Worked Problems in Antibody Design Against a VOC Family Protein

The target is a VOC family protein from Candidatus Bathyarchaeota archaeon, possibly one domain of a longer chain. VOC proteins share a fold also found in the enzyme glyoxalase I. The binder is an antibody Fv, with a heavy chain (HC) and a light chain (LC). Every structure and every verdict on binding below is computed, not measured at the bench. Numbering runs sequentially along each chain as shown.

Target sequence: MMKGIEGMITFTYYYDIEKAAEFYRETLEFEEVLSKDWVKIYKLGQDSHIGLVDAKMGHLKPASEKPVMLSVYVEDVYAVHKMLDEKGVKTNHPPQSSGDLDMKGFLLEDTEGYVIEFLTFYTKPYGE
Starting binder sequence: VH: EVQLEQSGAELMKPGASVKISCKATGYTFTRRDMEWIKQRPGHSLEWIGEIDMRFLQPYYNEKVKGKVTFTADASSNTAYMQLSSLTSEDSAVYYCARWYKEKQYWGQGTTLTVSS VL: DIELTQSPATLSVTPGDSVSLSCRASQSVKNKLHWYQQKSHESPRLLIKYANTLMSGIPSRFSGSGSGTDFTLSINSVETEDFGVYFCQQVGGGPSTFGGGTKLDIK

Co-folded model of the target and the binder:
Amino acid sequence: MMKGIEGMITFTYYYDIEKAAEFYRETLEFEEVLSKDWVKIYKLGQDSHIGLVDAKMGHLKPASEKPVMLSVYVEDVYAVHKMLDEKGVKTNHPPQSSGDLDMKGFLLEDTEGYVIEFLTFYTKPYGE
Amino acid sequence: EVQLEQSGAELMKPGASVKISCKATGYTFTRRDMEWIKQRPGHSLEWIGEIDMRFLQPYYNEKVKGKVTFTADASSNTAYMQLSSLTSEDSAVYYCARWYKEKQYWGQGTTLTVSS
Amino acid sequence: DIELTQSPATLSVTPGDSVSLSCRASQSVKNKLHWYQQKSHESPRLLIKYANTLMSGIPSRFSGSGSGTDFTLSINSVETEDFGVYFCQQVGGGPSTFGGGTKLDIK
């Protein structure tokens, strides 16, 4: 068992980092904890972060197909969906159950096609 | 053991309203959805909608818009379905159902008869 | 709404026969289809969840198969307690819907 893990930052790469930052900061209302010309970092809960990276300055380049999904679990997925709906954000559907997991959620895409899932667990699948 | 107990049979006149209850007993940790299903005599099952028992959020089949209202009392683990402006088309058995820990539970059904 | 078409509408068999009941969806529901048995004056009973998962307490002579749009409920060696009506239900998209049912009768 690896010990001493203190959290995770997921980095995503953008051709237009300023447009992406506006979406995360203003539309999703994520807390921006770092802002530089080439990177923006947003806090998600206590120990998780998402970093937006300018593709010109980063180690990776965006691809048309993004085979990752950013799953953000929240206390009230209906409240989140309502906030986004009122801002005109397109989602695949209102909160719905999915598969065998005891959860409800929905999907959306950010400014450059990264898929974001918001969900609420009724019973967490990974503990307790 | 989880059980769903529905209120008793109802005989109603056209134009009236009726409220059917469904009480869950036993342990429930998730307060998941309570679903409602209609079955007219000789017909298949019709999904009416559901209510999220944690957030008290209803979701209705569009076909029942304006006919049906879901409410719930989360503290008593009881869901309610109100049908308004009753007609003979509302005569049916109404079931509540829910998923809990990978199992599905059904109430015994509530028979509604709407007569002139 | 996703339409489910069950066939045949009625199936008359002798105990000991093996049968297959069909449910066809108007569009893909992936594996999100359930099978129910309903006997006269009773609540429906879930037999199979998610196309092929047999529920606890259901005899092993029942099985489910299929995905996408075409689904089958199989009963190997029908017993007298198996007579009744069988419904499929999709939970794969939009409002949930049920098929029209297949009545399993004694010949």
């Amino acid at each position: 068992m690896m010990k001493g893990i203190e959290g995770m930052i997921t980095f995503t790469y953008y051709y237009d980092i300023e447009k992406a930052a506006e979406f995360y900061r203003e539309t999703l209302e994520f807390e921006e904890v770092l802002s530089k010309d080439w990177v923006k970092i947003y806090k998600l809960g206590q120990d998780s972060h998402i970093g937006l990276v300018d593709a010109k300055m980063g180690h990776l380049k965006p691809a048309s197909e993004k085979p990752v999904m950013l799953s953000v679990y929240v206390e009230d997925v209906y409240a989140v969906h309502k906030m986004l709906d009122e801002k005109g954000v397109k989602t695949n559907h209102p909160p719905q159950s999915s598969g065998d997991l005891d959860m409800k959620g929905f999907l959306l895409e950010d400014t450059e096609g990264y898929v974001i899932e918001f969900l609420t667990f009724y019973t967490k699948p990974y503990g307790e | 053991e989880v059980q769903l107990e529905q209120s008793g049979a109802e005989l109603m006149k056209p134009g009236a309203s009726v409220k059917i209850s469904c009480k869950a007993t036993g342990y429930t940790f998730t307060r998941r959805d309570m679903e409602w299903i209609k079955q007219r005599p000789g017909h298949s099952l019709e999904w009416i909608g559901e209510i999220d028992m944690r957030f008290l959020q209803p979701y209705y089949n569009e076909k029942v818009k304006g006919k049906v209202t879901f409410t719930a009392d989360a503290s008593s683990n009881t869901a309610y379905m109100q049908l308004s402006s009753l007609t003979s088309e509302d005569s049916a058995v109404y079931y509540c159902a829910r998923w809990y820990k990978e199992k599905q539970y059904w109430g015994q059904g509530t028979t509604l008869t709407v007569s002139s | 709404d996703i339409e489910l078409t069950q066939s045949p509408a009625t199936l008359s068999v002798t105990p000991g026969d093996s049968v297959s009941l069909s449910c066809r969806a108007s569009q893909s529901v992936k594996n999100k289809l359930h099978w129910y048995q309903q006997k006269s004056h009773e609540s429906p009973r879930l037999l199979i969840k998610y196309a092929n998962t047999l529920m606890s307490g259901i005899p092993s002579r029942f099985s489910g198969s299929g995905s996408g749009t075409d689904f089958t409920l199989s009963i190997n060696s029908v017993e007298t307690e198996d007579f009744g009506v069988y419904f499929c239900q999709q939970v794969g998209g939009g409002p949930s819907t049920f098929g029209g049912g297949t009545k399993l009768d004694i010949k």

The site on the target is mostly loop. One stretch runs from His93 to Asp102 and ends in acidic Asp100 and Asp102. Beside it lie Asp76, Tyr78, Thr120 and Tyr122, with the basic residues Lys104 and Lys124. In the starting model, HC Asp33 and HC Asp52 form salt bridges with target Lys104, and HC Arg32 forms one with target Asp102. HC Phe55 lies against target Asp76, Tyr78, Thr120 and Tyr122. Each variant below changes the current lead, which at first is this starting design.

Problem 1. In CDR-H2, what does D52E + F55D on HC do?

Solution. The variant is inferior by the score, so the starting design stays the lead. HC Asp52 hydrogen-bonds to target Tyr78 and Tyr122 and pairs with Lys104, while HC Phe55 packs against a largely aromatic patch. Neither new side chain is placed confidently. A likely reason is that Asp55 puts a charge where a greasy ring sat, though the pair cannot be separated.

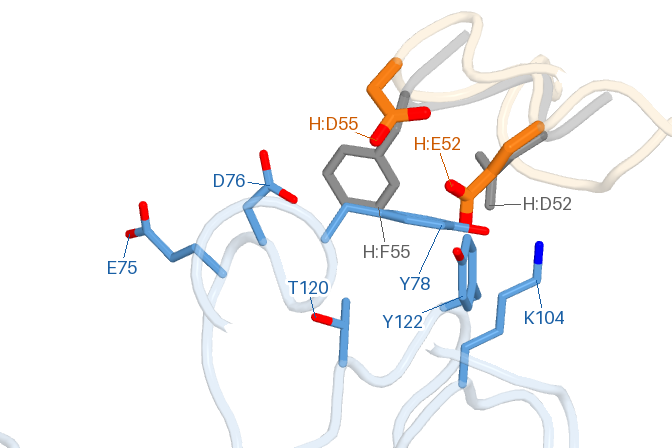
HC D52E + F55D laid onto the earlier design's pose, old side chains gray, new ones orange, and target residues including Tyr78, Lys104 and Tyr122 blue. Throughout, dashed lines are the polar contacts of just the one model drawn; some don't hold up in repeat predictions, and the text doesn't count them.

Problem 2. How does HC R32L + F55H, one substitution in CDR-H1 and one in CDR-H2, compare with the lead?

Solution. It scores below the lead and is set aside. HC Arg32 had hydrogen-bonded to target Ser97 and formed a salt bridge with Asp102; uncharged leucine cannot make that bridge, which probably contributes. His55 is smaller and more polar than the phenylalanine it replaces. The model is unsure of both new side chains, and the shares of blame stay unknown.

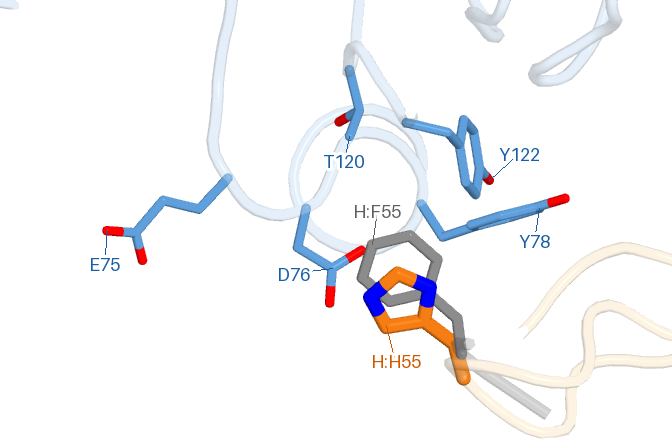
HC F55H laid onto the earlier design's pose, with target Asp76, Tyr78, Thr120 and Tyr122 among the residues drawn.

Problem 3. What follows from HC E50S in CDR-H2 + LC Y50F in CDR-L2?

Solution. A predicted loss, and the lead is unchanged. Before the change, HC Glu50 only grazes target Lys104 and LC Tyr50 only grazes Gly99. Neither replacement has a reliable position. Serine drops a charge and phenylalanine drops a hydroxyl, but such slight starting contacts do not explain the result.

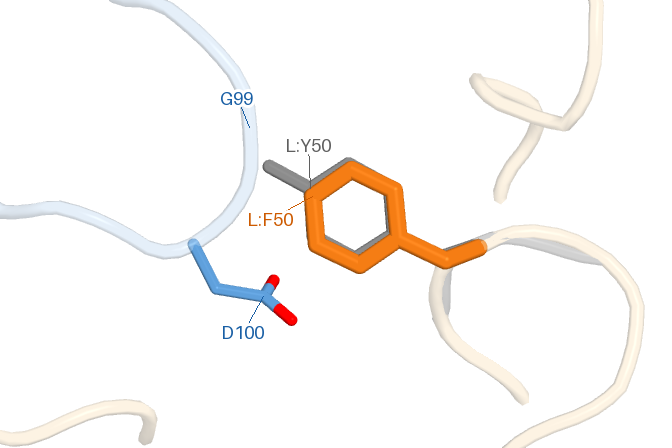
LC Y50F laid onto the earlier design's pose, beside target Gly99 and Asp100.

Problem 4. HC E50Q, on its own, keeps the approximate size of the side chain and removes its charge. Does the score move?

Solution. It stays about level, so the lead is kept. HC Glu50 touches target Lys104 only lightly, and Gln50 is not confidently placed. The inference is that the charge at this position counts for little in the present pose.

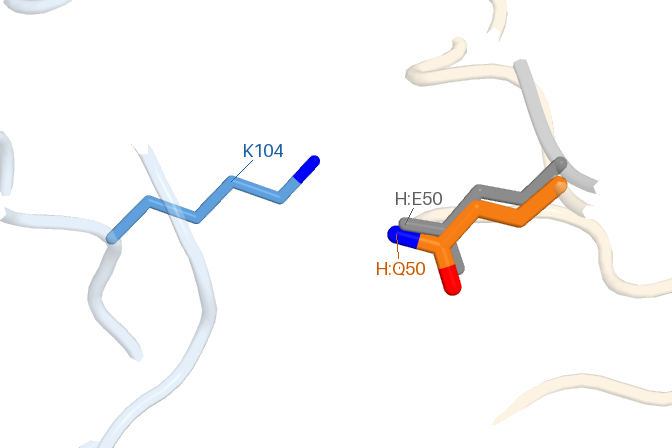
HC E50Q, with target Lys104 drawn.

Problem 5. HC R54K, also in CDR-H2, swaps one positive side chain for another. With what effect?

Solution. The variant is superior by the score and becomes the current lead. HC Arg54 had hydrogen-bonded to the backbone of target Phe121 and packed on Tyr122; Lys54 keeps only the packing. Elsewhere, HC Arg32 loses its hydrogen bond to target Ser97. Contacts are lost and none gained, so they do not explain the improvement.

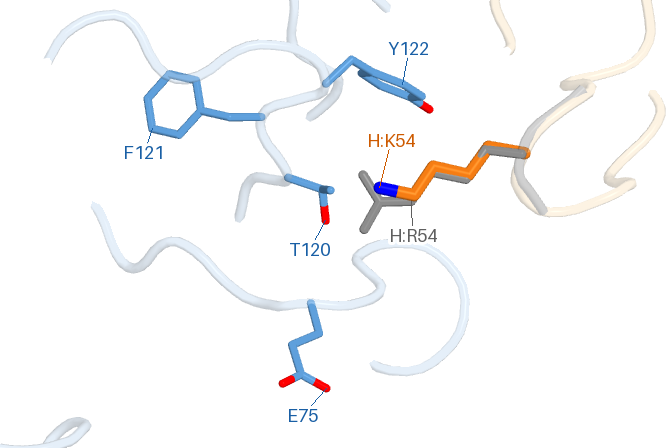
HC R54K, with target Glu75, Thr120, Phe121 and Tyr122 drawn.

Problem 6. Four substitutions arrive together: HC D52W + F55Y + Q57Y in CDR-H2 and LC G94L in CDR-L3. What is the outcome?

Solution. The variant scores far below the lead, which remains the R54K design. HC Asp52 had paired with target Lys104, HC Phe55 and HC Gln57 had packed on Tyr78, and LC Gly94 had lain near Gln96. None of the four replacements is placed with confidence. Tryptophan cannot supply the negative charge that faced Lys104, a plausible part of the loss, but four changes at once leave no single culprit.

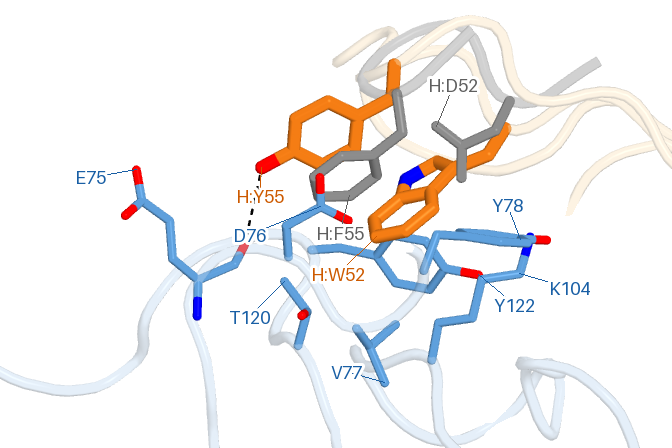
HC D52W + F55Y, with target Tyr78, Lys104, Thr120 and Tyr122 among the residues drawn.

Problem 7. What does HC D33A in CDR-H1 + LC S96W in CDR-L3 do to the lead?

Solution. It is predicted to diminish binding greatly, and the lead stands. HC Asp33 had formed a salt bridge with target Lys104, which alanine cannot form. LC Ser96 had no lasting contact, and the model does not settle where Trp96 goes. The lost charge is the likelier cause, but this pair alone cannot show it.

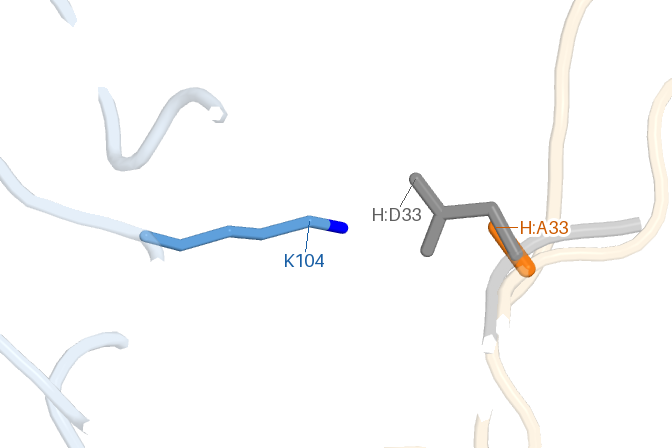
HC D33A laid onto the earlier design's pose, with target Lys104 drawn.

Problem 8. Now HC D33A is tested alone. How does it fare?

Solution. Again there is a large predicted loss, and the lead is retained. This variant isolates the substitution: taking away HC Asp33, and with it the salt bridge to target Lys104, is enough for a steep fall. Ala33 itself has no dependable position. The inference is that Lys104 needs an acidic partner here.

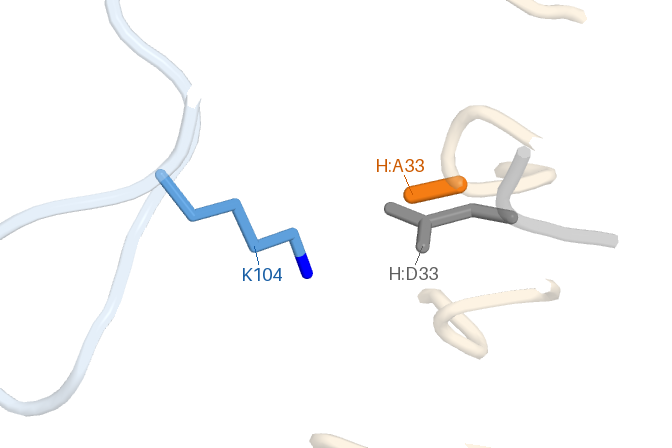
HC D33A, with target Lys104 drawn.

Problem 9. LC Y50W enlarges an aromatic side chain in CDR-L2. Is there any change?

Solution. Essentially none by the score, and the lead is kept. LC Tyr50 had merely brushed target Gly99, whereas Trp50 packs against it. The larger ring gains surface contact, but apparently not enough to count in this pose.

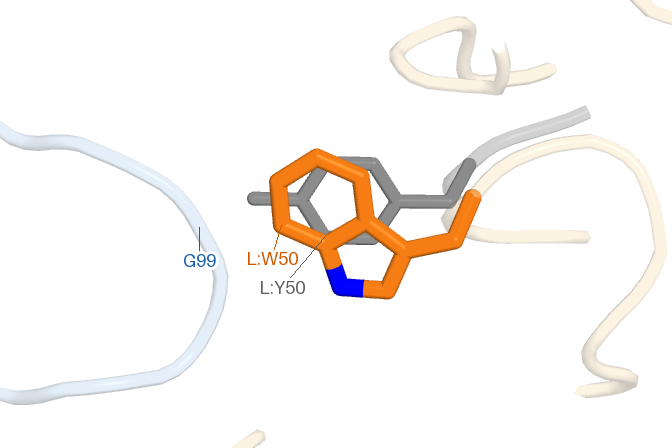
LC Y50W, with target Gly99 drawn.

Problem 10. The same LC Y50W is joined by HC F29K in CDR-H1. Does the pair do anything different?

Solution. The pair is on a par with the lead, which is not replaced. LC Trp50 now hydrogen-bonds to target Asp100, and HC Tyr59 gains packing on Pro94 and Gln96. HC residue 29 has no steady contact as either phenylalanine or lysine. Why the added contacts bring no predicted gain is not clear from the model.

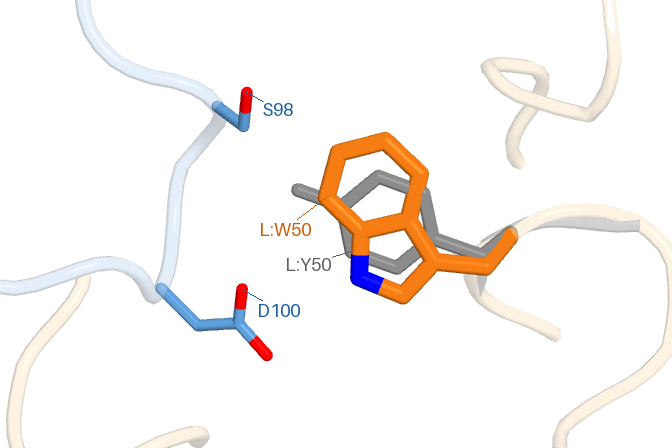
LC Y50W, the old binder laid onto the new pose, with target Ser98 and Asp100 drawn.

Problem 11. What results from HC D33A + Q57E, which removes one acid in CDR-H1 and adds another in CDR-H2?

Solution. The variant is far inferior by the score, and the lead holds. HC Asp33 had bridged to target Lys104 and HC Gln57 had packed on Tyr78; neither new side chain is confidently placed. Since D33A alone had already caused a large drop, it probably drives this one. Glu57 evidently does not make up for it, and its own effect stays hidden.

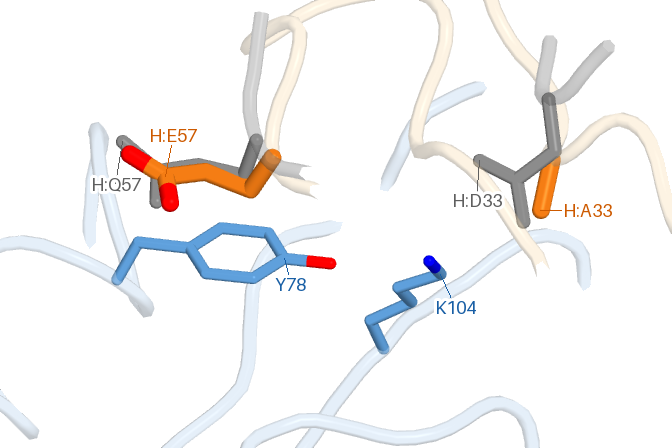
HC Q57E + D33A, with target Tyr78 and Lys104 drawn.

Problem 12. HC Q57E appears again, this time with R31S in CDR-H1. What is the verdict?

Solution. A predicted gain, and the lead now carries HC R31S, R54K and Q57E. HC Arg31 had only skimmed target Tyr122, while Ser31 packs against it. Glu57 keeps the packing on Tyr78 that Gln57 had. Perhaps a small, uncharged side chain suits the spot beside Tyr122 better, but the two substitutions are not separated.

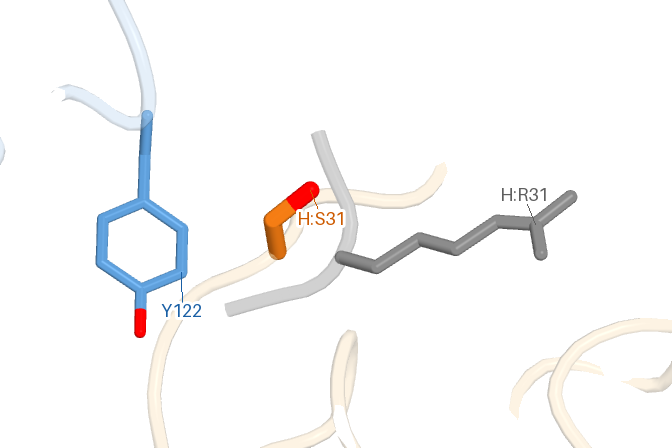
HC R31S, with target Tyr122 drawn.

Problem 13. Consider HC D33A + K54E with LC K30Y + S96W, the light-chain changes lying in CDR-L1 and CDR-L3. Where does this variant land?

Solution. It scores above the lead and replaces it, all four substitutions included. HC Ala33 loses the salt bridge to target Lys104, but Glu54 forms one, so an acid at 54 may stand in for the acid lost at 33. The whole pose also shifts. HC Arg32 gains a hydrogen bond to the backbone of Asp100 and HC Glu35 one to Ser97, while HC Asp52 and HC Phe55 each give up some contacts. LC Trp96 packs on Gln96; LC Tyr30 touches nothing steadily. Credit belongs to the set, not to any one member.

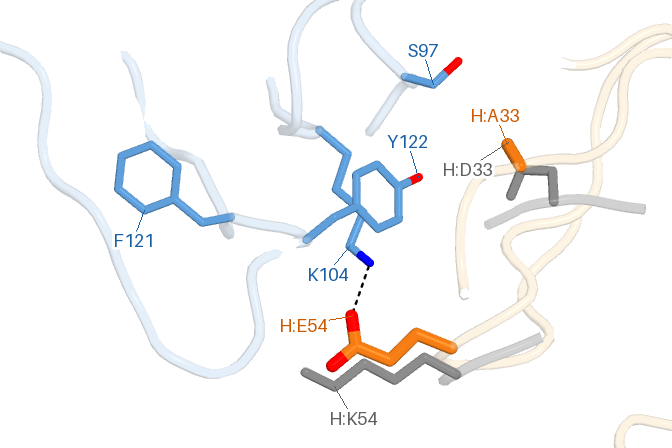
HC K54E + D33A, with target Ser97, Lys104, Phe121 and Tyr122 drawn.

Problem 14. In this new pose, what does LC Y50W + G92N do, with changes in CDR-L2 and CDR-L3?

Solution. The pair is predicted to boost binding, and it joins the lead. LC Tyr50 had hydrogen-bonded to target Asp100 and to the backbone of Ser98. Trp50 keeps the bond to Asp100 and packs on Ser98 and Leu101, a gain that fits its larger ring. LC Asn92 lightly meets His93, where glycine made no steady contact. HC Tyr59 also gains packing on His93, while HC Asp52 loses a hydrogen bond to Tyr122. The two changes remain unseparated.

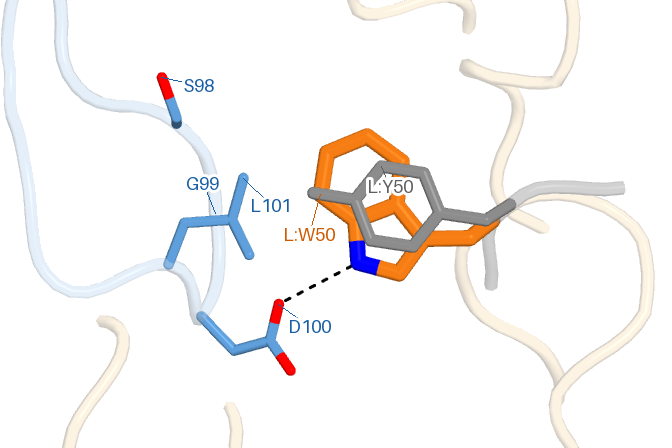
LC Y50W, with target Ser98, Gly99, Asp100 and Leu101 drawn.

Problem 15. HC F55V in CDR-H2 + LC G94Q in CDR-L3: how does the lead respond?

Solution. With a large predicted loss, so it is left as it was. HC Phe55 had packed on target Asp76, Tyr78, Lys104 and Thr120, and the backbone of LC Gly94 had hydrogen-bonded to Gln96. The model commits to neither replacement. Valine is smaller and lacks the aromatic ring, a probable factor, though Gln94 may share the blame.

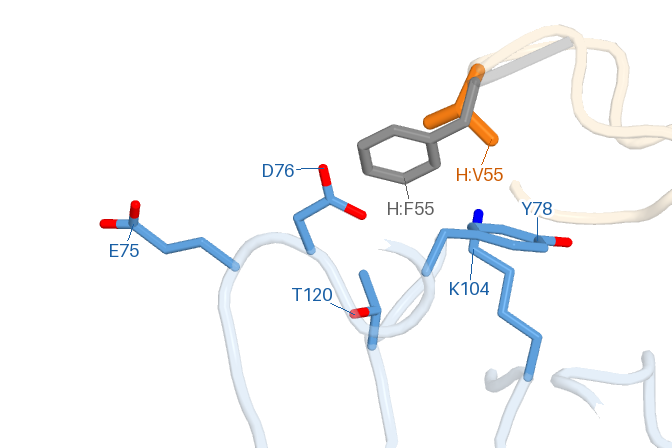
HC F55V laid onto the earlier design's pose, with target Asp76, Tyr78, Lys104 and Thr120 among the residues drawn.

Problem 16. HC F55L changes that position alone. Does a larger aliphatic side chain serve?

Solution. No: the variant is far inferior by the score, and the lead is unchanged. Leu55 is not confidently placed against the patch of Asp76, Tyr78, Lys104 and Thr120 that Phe55 covered. With nothing else altered, the drop belongs to this substitution, which suggests that greasiness without an aromatic ring is not enough.

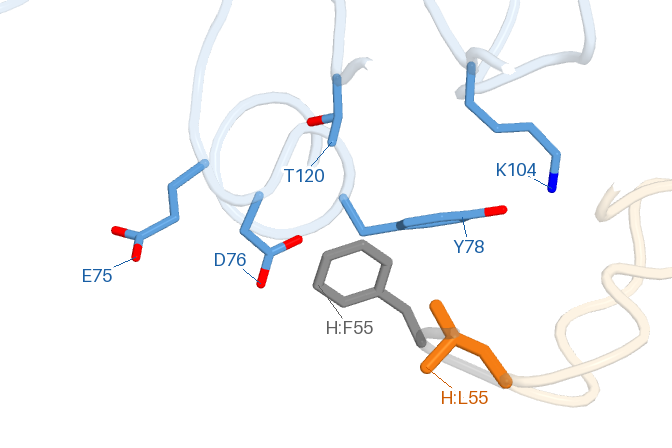
HC F55L, with target Asp76, Tyr78, Lys104 and Thr120 among the residues drawn.

The overall best is therefore the lead from Problem 14, predicted to be far superior to the starting design. It carries HC R31S, D33A, R54E and Q57E, with LC K30Y, Y50W, G92N and S96W.

Final binder sequence: VH: EVQLEQSGAELMKPGASVKISCKATGYTFTSRAMEWIKQRPGHSLEWIGEIDMEFLEPYYNEKVKGKVTFTADASSNTAYMQLSSLTSEDSAVYYCARWYKEKQYWGQGTTLTVSS VL: DIELTQSPATLSVTPGDSVSLSCRASQSVYNKLHWYQQKSHESPRLLIKWANTLMSGIPSRFSGSGSGTDFTLSINSVETEDFGVYFCQQVNGGPWTFGGGTKLDIK

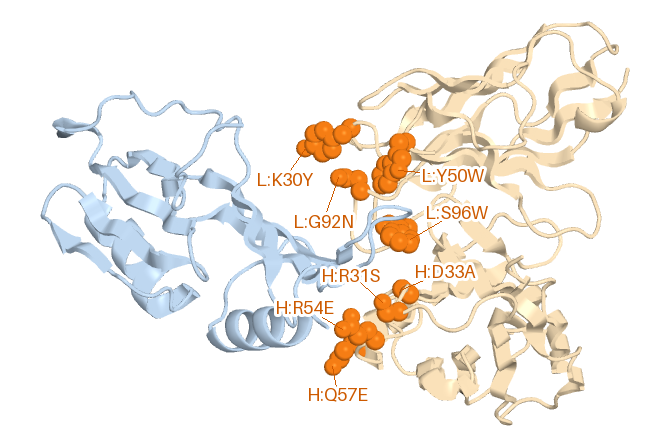
The whole final complex, target pale blue and binder pale orange, with the side chains that differ from the start as orange spheres.

What does this target want from a binder? The predictions favor an acid facing target Lys104. HC Asp33 fills that role at first, and removing it alone is costly; in the final model HC Asp52 and Glu54 do so, and Glu54 also reaches Lys124. Avoid stripping an acid here without supplying another. At HC 54, lysine improves on arginine by itself, while glutamate is favored only as part of a set.

At HC 55, keep phenylalanine. Leucine fails alone, and aspartate, histidine, tyrosine and valine all fail in company, so the case against those four is weaker. HC 32 favors arginine, which reaches Asp102 and the backbone of Gly99 and Asp100, though its only replacement, leucine, was tested alongside another change.

Around target residues 93 to 101, the predictions favor broad aromatic side chains: HC Tyr59, LC Trp50 and LC Trp96. Their value depends on the pose, since LC Y50W is neutral at first and part of a gain only later. HC 57 accepts glutamate against Tyr78, and HC 31 accepts serine near Tyr122, both on the evidence of a joint change. HC 50 tolerates the loss of its charge in the early pose, but in the final one Glu50 hydrogen-bonds to Ser97, so that tolerance may not carry over. One loose end is HC Glu102, which sits near target Asp100 with the same charge and has not been varied.